The target was a Cyanovirin-N domain-containing protein from bacteria.

Target sequence: MDSYLREQGTSDSDNGSSSGQNLTLICYGEGRKPTVANRYGYEWNDRRHRYEASNRVELTTGDFDSEVQVEIRGSQGKIHLTGKLIPPIHSGGDNGWWPLYDLQVSPDRITGKYRMNELNKPRVNIDRRSGRIAIDGIEKFRGECNSGDWGGSRTRF

Starting minibinder: DELTARQLLDLMARVREEIDREPGLSEETYRGAHELLRGLYMELRARYEAGESEEELRRRYAERVATRAYAARQLVEEDRERRRRQ

Folding the sequences together gives this model.
Amino acid sequence: MDSYLREQGTSDSDNGSSSGQNLTLICYGEGRKPTVANRYGYEWNDRRHRYEASNRVELTTGDFDSEVQVEIRGSQGKIHLTGKLIPPIHSGGDNGWWPLYDLQVSPDRITGKYRMNELNKPRVNIDRRSGRIAIDGIEKFRGECNSGDWGGSRTRF
Amino acid sequence: DELTARQLLDLMARVREEIDREPGLSEETYRGAHELLRGLYMELRARYEAGESEEELRRRYAERVATRAYAARQLVEEDRERRRRQ
């Protein structure tokens, strides 16, 4: 699915929708993704009746530092992903940006999803009071966000 | 997840074909990528052919299939990158 999300300029497009907000968030944190390690050892070989050297793959988790940007313009949003947060098979991105769908913006929380492929549709959850972000898909990300807007009421942004 | 058990099986088969068609893949990468999928494919296929419900199959296998397909493709991509640097 190729979604054409064009935002007019920064900050000028506040039309008073129910969400009513324009936000740009820059988030730093730690990503996690599936990774493979080799497990070396010896395994019993029933046919040869002996232990033999083996090298088996093992599925594990790799951690890495990363950053994410989230841009909210009225009722629409998009997310910028870099490096290892972009899976080996993906589509629908535009210069590292993916549209957010099922976007919900409330006084204390922002949630939405983006689609990398038919099996990988990560969910984004941002706590506006603490500034914490969690992304949960095949890749995962945990971090903290800040914005250039220094107007905070009871929330960090 | 939205995929049926049949679609999960088809996805694993497609990834296997991608591995088989990748030119110049090292023997270690080829073997490892196949190993990530083979057991899961056989297990899911057996239960699917035994007539287990779609809801149960998707619940048990969707995340496992997604994660292992990701890992297999990642191995292939890493191998490709290593070859490009030569």
């Amino acid at each position: 699915m190729d979604s054409y999300l064009r935002e007019q300029g920064t900050s000028d497009s506040d039309n008073g929708s129910s969400s009513g907000q324009n936000l740009t968030l820059i988030c730093y944190g730690e990503g996690r993704k599936p990774t493979v390690a080799n497990r070396y050892g010896y395994e019993w070989n029933d046919r040869r009746h002996r232990y033999e050297a083996s090298n088996r793959v093992e599925l594990t988790t790799g951690d890495f530092d990363s950053e994410v940007q989230v841009e909210i313009r009225g009722s629409q949003g998009k997310i910028h992903l870099t490096g290892k947060l972009i899976p080996p098979i993906h589509s629908g991105g535009d210069n590292g940006w993916w549209p957010l769908y099922d976007l919900q913006v409330s006084p204390d929380r922002i949630t939405g999803k983006y689609r990398m492929n038919e099996l990988n549709k990560p969910r984004v959850n941002i706590d506006r009071r603490s500034g914490r972000i969690a992304i949960d898909g095949i890749e995962k990300f945990r971090g903290e966000c800040n914005s250039g807007d220094w107007g905070g009421s009871r929330t960090r942004f | 997840d939205e995929l049926t058990a049949r679609q999960l099986l088809d996805l694993m088969a497609r990834v296997r074909e991608e591995i088989d068609r990748e030119p110049g893949l090292s023997e270690e990468t080829y073997r490892g990528a196949h190993e990530l999928l083979r057991g899961l494919y056989m297990e899911l296929r057996a239960r699917y052919e035994a007539g287990e419900s779609e809801e149960e199959l998707r619940r048990r296998y969707a995340e496992r299939v997604a994660t292992r397909a990701y890992a297999a493709r990642q191995l292939v991509e890493e191998d490709r990158e290593r070859r490009r640097r030569q």

All structures and effects on binding described here were computed, not measured.

The first mutant carried Y70->S in helix 3 of the binder, where the tyrosine lay against target P34, P87, P88, I138 and E139 and hydrogen-bonded to E139. Predicted affinity fell sharply. No reliable complex emerged, probably because serine was too small to cover this largely nonpolar patch and nothing else made up the loss.

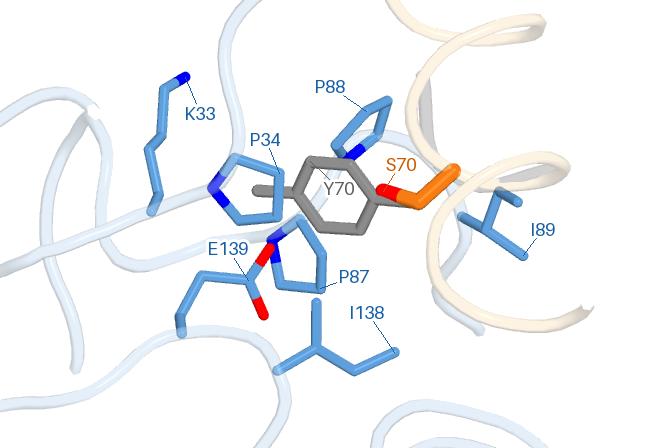
Y70->S is shown near target P34, P88 and E139, with the old side chain gray, the new one orange and target residues blue. Throughout, dashed lines are the polar contacts of just the one model drawn; some don't hold up in repeat predictions, and the text doesn't count them.

L3->F altered a leucine in the binder's N-terminal loop that rested on target L119. Predicted affinity was essentially unchanged, and the starting design remained the running best. The phenylalanine reached both E118 and L119 of the target, but binder A66 lost touch with target I138, so gain and loss may have cancelled.

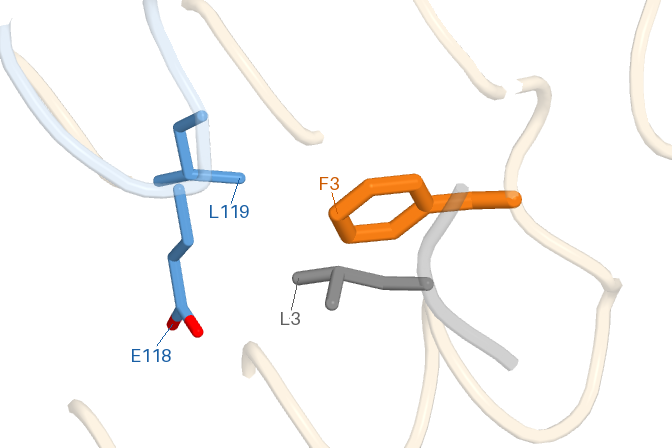
L3->F is shown beside target E118 and L119.

In helix 2, L36->F replaced a leucine that sat against target V57. This mutant was a far poorer predicted binder. Its placement on the target was uncertain, and the rigid ring may have been too bulky for the space beside that strand.

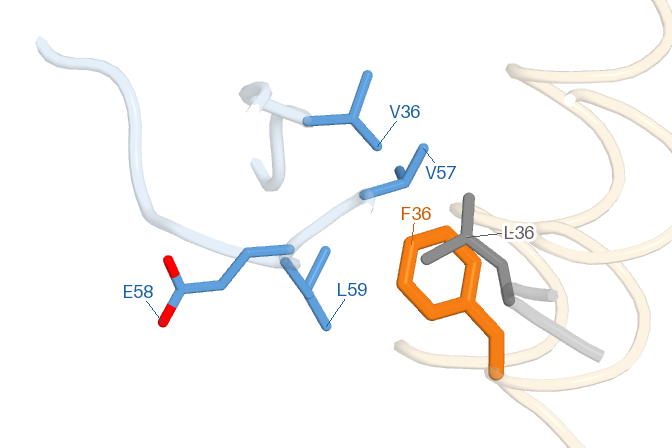
L36->F is shown with target V36, V57 and L59.

R14->Y, A66->T and R68->L were made together. Binder R14, in helix 1, had formed a salt bridge with target E118; in helix 3, A66 had nestled against target L119 and I138, and R68 had grazed target L59. The mutant was predicted to bind much more weakly. It gave no dependable structure. Threonine may have crowded the alanine's niche, but no single mutation could be blamed.

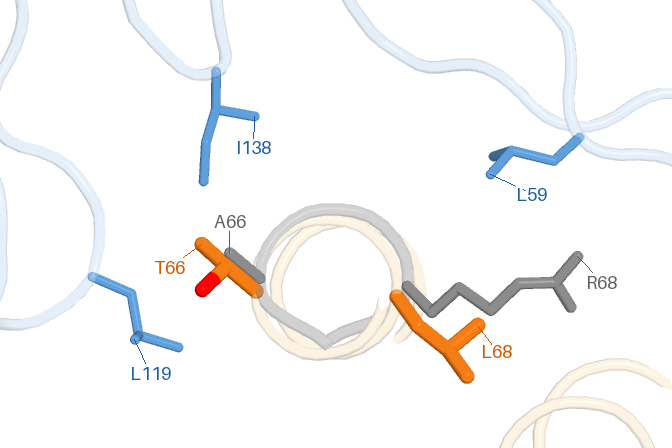
A66->T and R68->L are overlaid on the earlier pose near target L59, L119 and I138.

A62->E changed a helix 3 alanine with no persistent target contact. Predicted affinity rose, and the mutant became the running best. The glutamate only brushed target L119. Its longer side chain may have extended the nonpolar contact there, although so light a touch did not fully explain the gain.

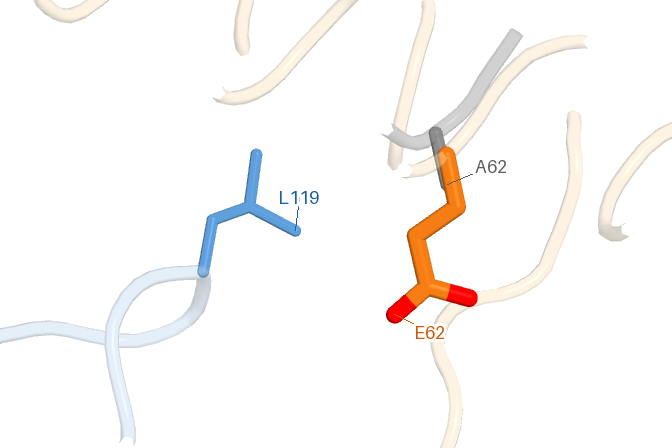
A62->E is shown next to target L119.

Y70->K exchanged the tyrosine that spanned the target's prolines and I138 and hydrogen-bonded to E139. The mutation was expected to reduce affinity greatly. No convincing complex was obtained. Lysine could in principle pair with target E139, but its flexible chain was presumably a poor substitute for a broad ring.

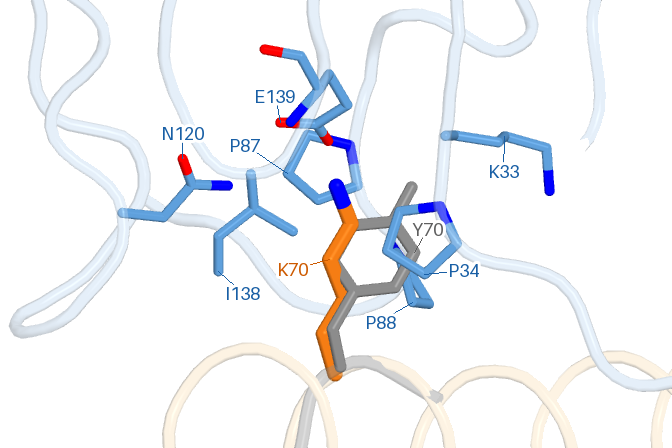
Y70->K is overlaid on the earlier pose among target P34, P87, P88 and E139.

The next mutant combined R31->L, Y70->E and Q74->Y. Binder R31, in helix 2, had lightly touched target N55, Y70 had covered the proline patch, and Q74, in helix 3, had hydrogen-bonded to target K33 and the backbone of P34. Predicted affinity held about level, and the mutations were not kept. L31 met target Y40, A53 and S54, and binder E27 and E28 gained hydrogen bonds to target Y40 and N55. E70 contacted target I89 and I138 and hydrogen-bonded to N120, but lay near the like charge of E139. Y74 settled against target K33, P34 and P88 and bonded to E139, suggesting that it had taken over part of the lost tyrosine's role.

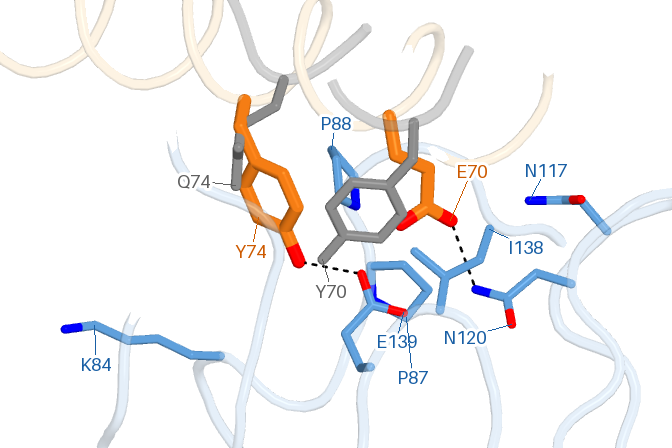
Y70->E and Q74->Y are shown with target P88, N120, I138 and E139.

D1->E, R14->M and E77->D followed. The binder's N-terminal D1 had skimmed target K121, R14 had paired with target E118, and E77, in helix 3, had leaned on target P88. The mutant was predicted to bind more tightly and became the running best. E1 made a backbone hydrogen bond with K121, M14 had no lasting target contact, and D77 only just reached P88. The credit could not be divided, but the R14 salt bridge appeared dispensable.

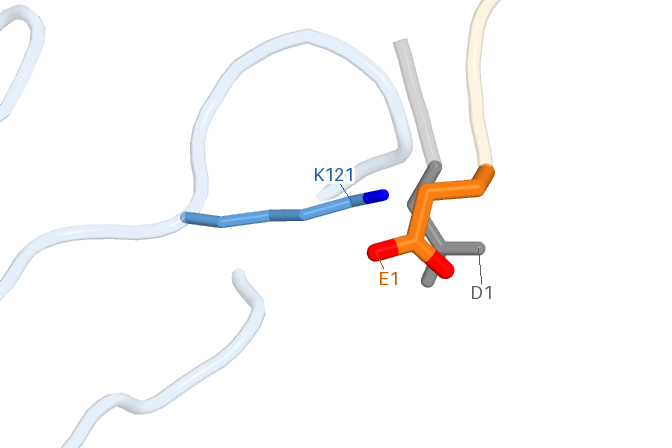
D1->E is shown beside target K121.

L75->I rearranged a helix 3 side chain that had rested on target V36. Predicted affinity dropped steeply. The isoleucine made no consistent target contact, the binder shifted, and its E1 bond to target K121 and its E62 and A66 contacts with target L119 disappeared. Leucine's shape, with its branch farther from the backbone, seemed to matter beyond hydrophobicity alone.

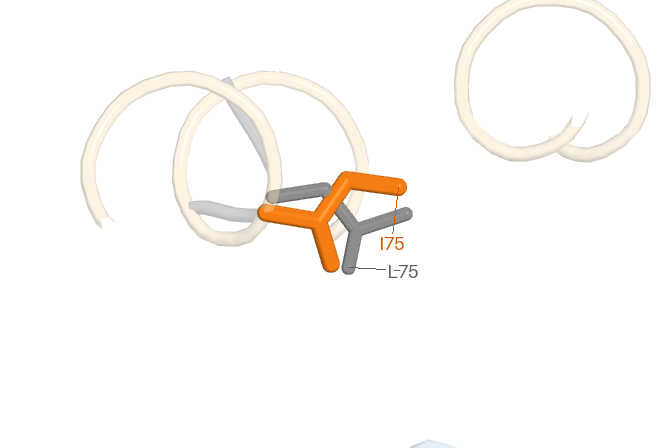
L75->I is shown with the old binder overlaid on the new pose and no target residue close enough to draw.

R31->Y, G32->A and L75->R were then combined. In helix 2, R31 had hydrogen-bonded to the backbone of target N55 and G32 had just touched target V57, while L75 had covered target V36. The result was a much poorer predicted binder. It could not be placed reliably. A charged arginine facing V36 was a plausible cause, though the other mutations may have contributed.

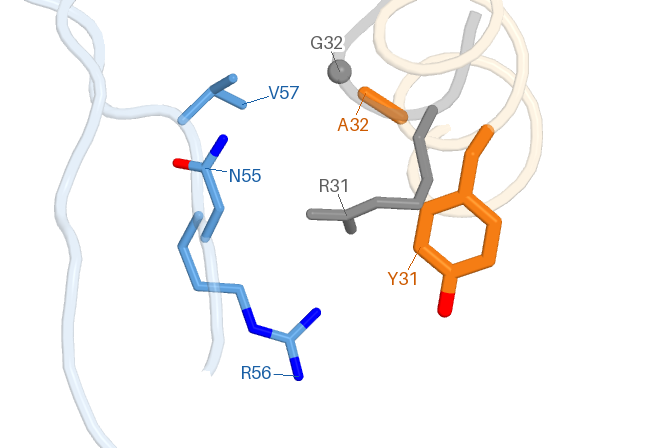
R31->Y and G32->A are overlaid on the earlier pose near target N55, R56 and V57.

Another mutant carried L3->R, E62->S and L75->W. Binder L3 had lain against target E118 and L119, E62 against L119, and L75 against V36. Together the mutations were expected to reduce affinity severely. R3 formed a salt bridge and a hydrogen bond with E118 but approached the positive target K121, and W75 spread across target V36, N38 and V57. S62 lost L119, binder E1 lost its bond to K121, and binder T67 left target L59. The new contacts apparently did not make up for those displaced.

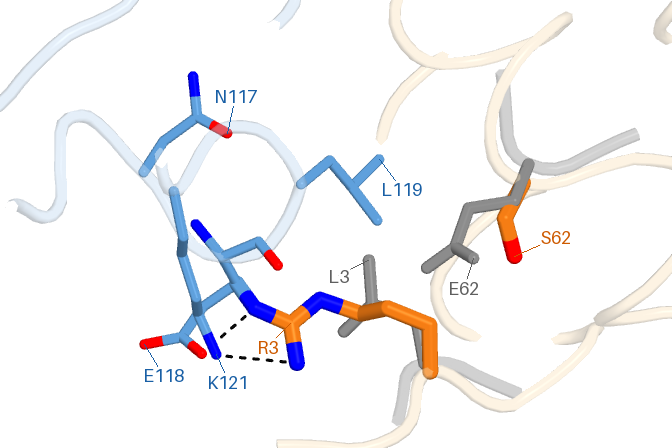
L3->R and E62->S are shown with target E118, L119 and K121.

G32->L added a side chain where the helix 2 glycine had only skirted target V57. Predicted affinity fell. The leucine contacted target N38 and V57, yet the distant bond between binder E1 and target K121 was lost. The added bulk may have nudged the binder from its preferred seat.

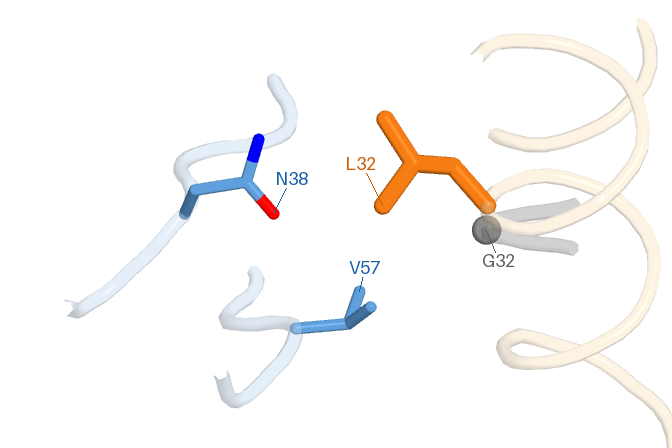
G32->L is shown against target N38 and V57.

V15->H in helix 1 was joined by A69->L and A71->V in helix 3. Binder V15 and A69 had both lain at the edge of target I89, and A71 had lightly touched target V36 and L59. This mutant was a better predicted binder and became the running best. H15 rested on I89, L69 grazed I89 and L119, and V71 fitted against target P34, T35, V36 and L59. Binder L36 also gained target V36, and Q74 gained a hydrogen bond to target T35. Modest enlargement probably filled gaps, although no mutation was tested alone.

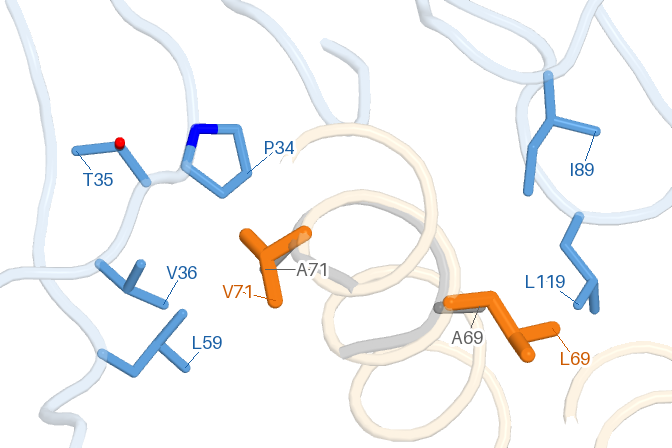
A71->V and A69->L are shown with target P34, V36, L59, I89 and L119.

R59->E reversed the charge of a helix 3 residue that made no regular target contact. Predicted affinity scarcely moved, and the mutation was not retained. The glutamate also stayed clear of the target, which probably explained the indifference.

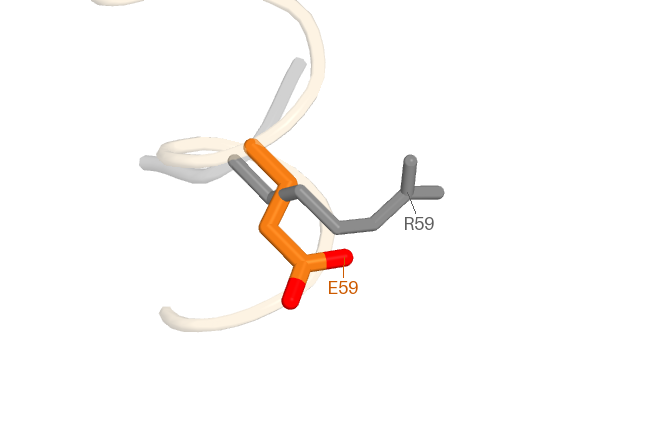
R59->E is shown with no target residue close enough to draw.

Y30->R replaced a helix 2 tyrosine that had no stable contact with the target. The mutant was predicted to bind far more weakly. The arginine made none either, so contacts did not explain the loss; the tyrosine may have supported the binder's own fold.

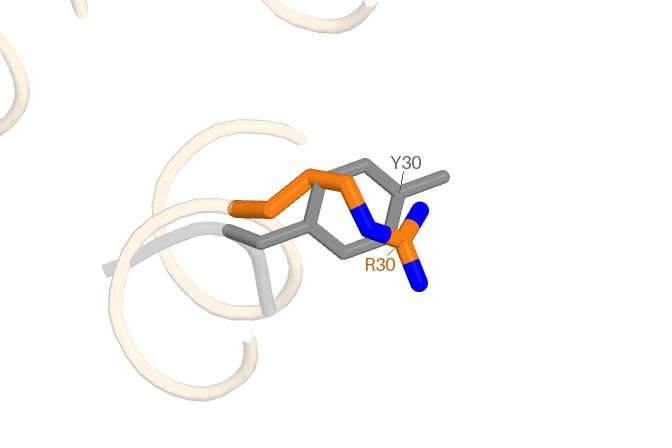
Y30->R is shown with the old binder overlaid on the new pose and no target residue close enough to draw.

Q74->L, L75->K and D77->E all lay in helix 3. Q74 had hydrogen-bonded to target K33, T35 and the P34 backbone, L75 had contacted target V36, and D77 had brushed target P88. Predicted affinity declined. L74 kept only faint contacts, K75 lay against target V57 instead of V36, and E77 sat more firmly on P88. The missing hydrogen bonds and V36 contact were both likely contributors.

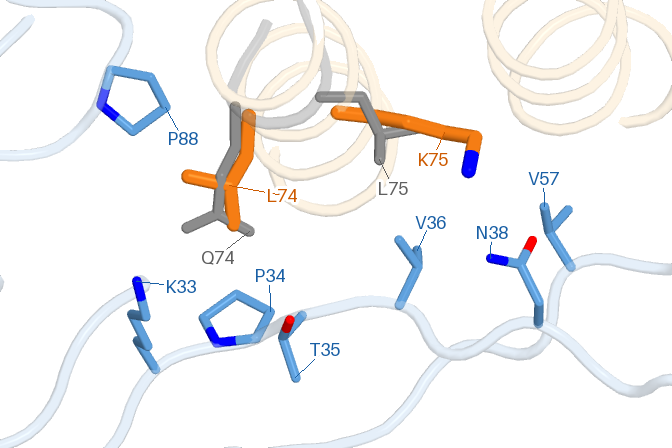
Q74->L and L75->K are shown with target K33, P34, T35, V36 and V57.

Y70->L put an aliphatic residue in place of the tyrosine lying among target P34, P87, P88, I138 and E139. The loss of predicted affinity was large. No trustworthy complex resulted, suggesting that hydrophobicity alone could not replace the flat ring and its bond to E139.

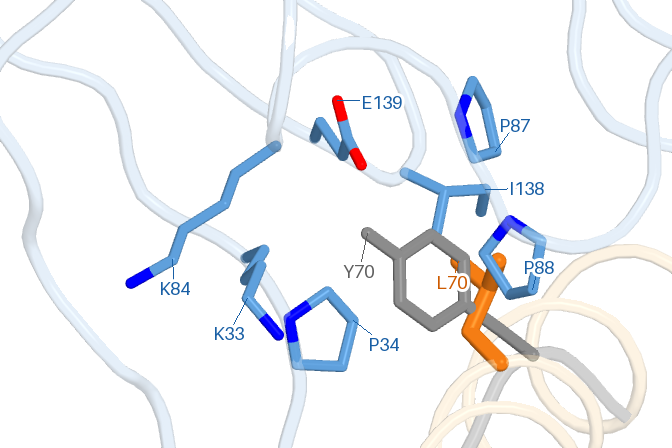
Y70->L is overlaid on the earlier pose near target P34, P88, I138 and E139.

A66->I, T67->W and V71->W enlarged neighboring helix 3 residues. A66 had contacted target L119 and I138, T67 had contacted P34 and L59, and V71 had contacted P34, T35, V36 and L59. Predicted affinity plunged. The binder found no well-defined position, most likely because this closely fitted face could not take so much added bulk.

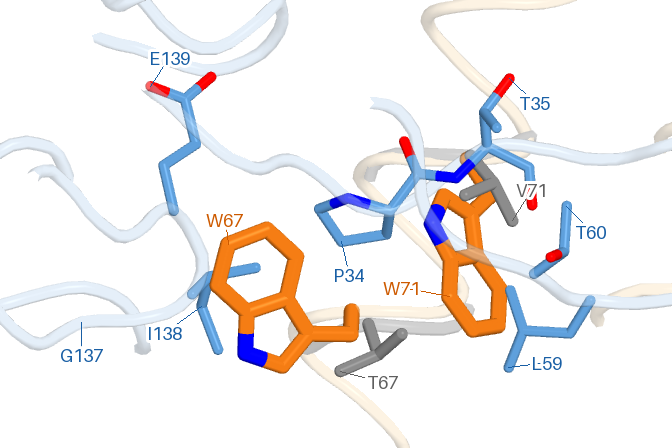
V71->W and T67->W are overlaid on the earlier pose near target P34, T35 and L59.

The best design overall carried D1->E, R14->M, V15->H, A62->E, A69->L, A71->V and E77->D. It had a confidently modelled interface and was predicted to bind far more tightly than the starting design.

Final sequence: EELTARQLLDLMAMHREEIDREPGLSEETYRGAHELLRGLYMELRARYEAGESEEELRRRYEERVATRLYVARQLVDEDRERRRRQ

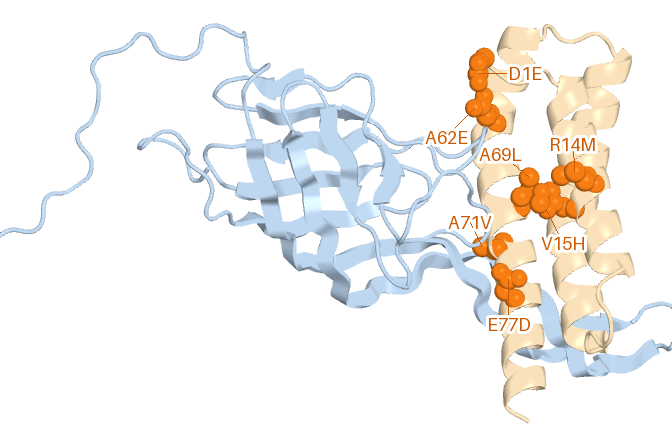
The final complex is shown with the target pale blue, the binder pale orange and the side chains that differ from the start as orange spheres.

The predictions favored an interface carried by binder helix 3. Position 70 called for tyrosine, covering the target's prolines and I138 and bonding to E139; its loss was tolerated only in a mutant that also placed tyrosine at 74. Compact residues suited 66, 67 and 71, with alanine facing target L119 and I138, threonine facing P34 and L59, and valine facing P34 through V36. Glutamine at 74 supplied hydrogen bonds to the target strand at K33 through T35, and leucines at 36 and 75 suited the target's strand valines. At the margins, binder L3, L8, L11 and E62 surrounded target L119, while H15 and R73 covered target I89.

The predictions disfavored bulk at binder 32 and 36, simultaneous enlargement of 66, 67 and 71, replacement of L75 even by isoleucine, and arginine in place of Y30. Close nonpolar fit, supported by well-placed hydrogen bonds, appeared to matter more to this target than salt bridges or side-chain size.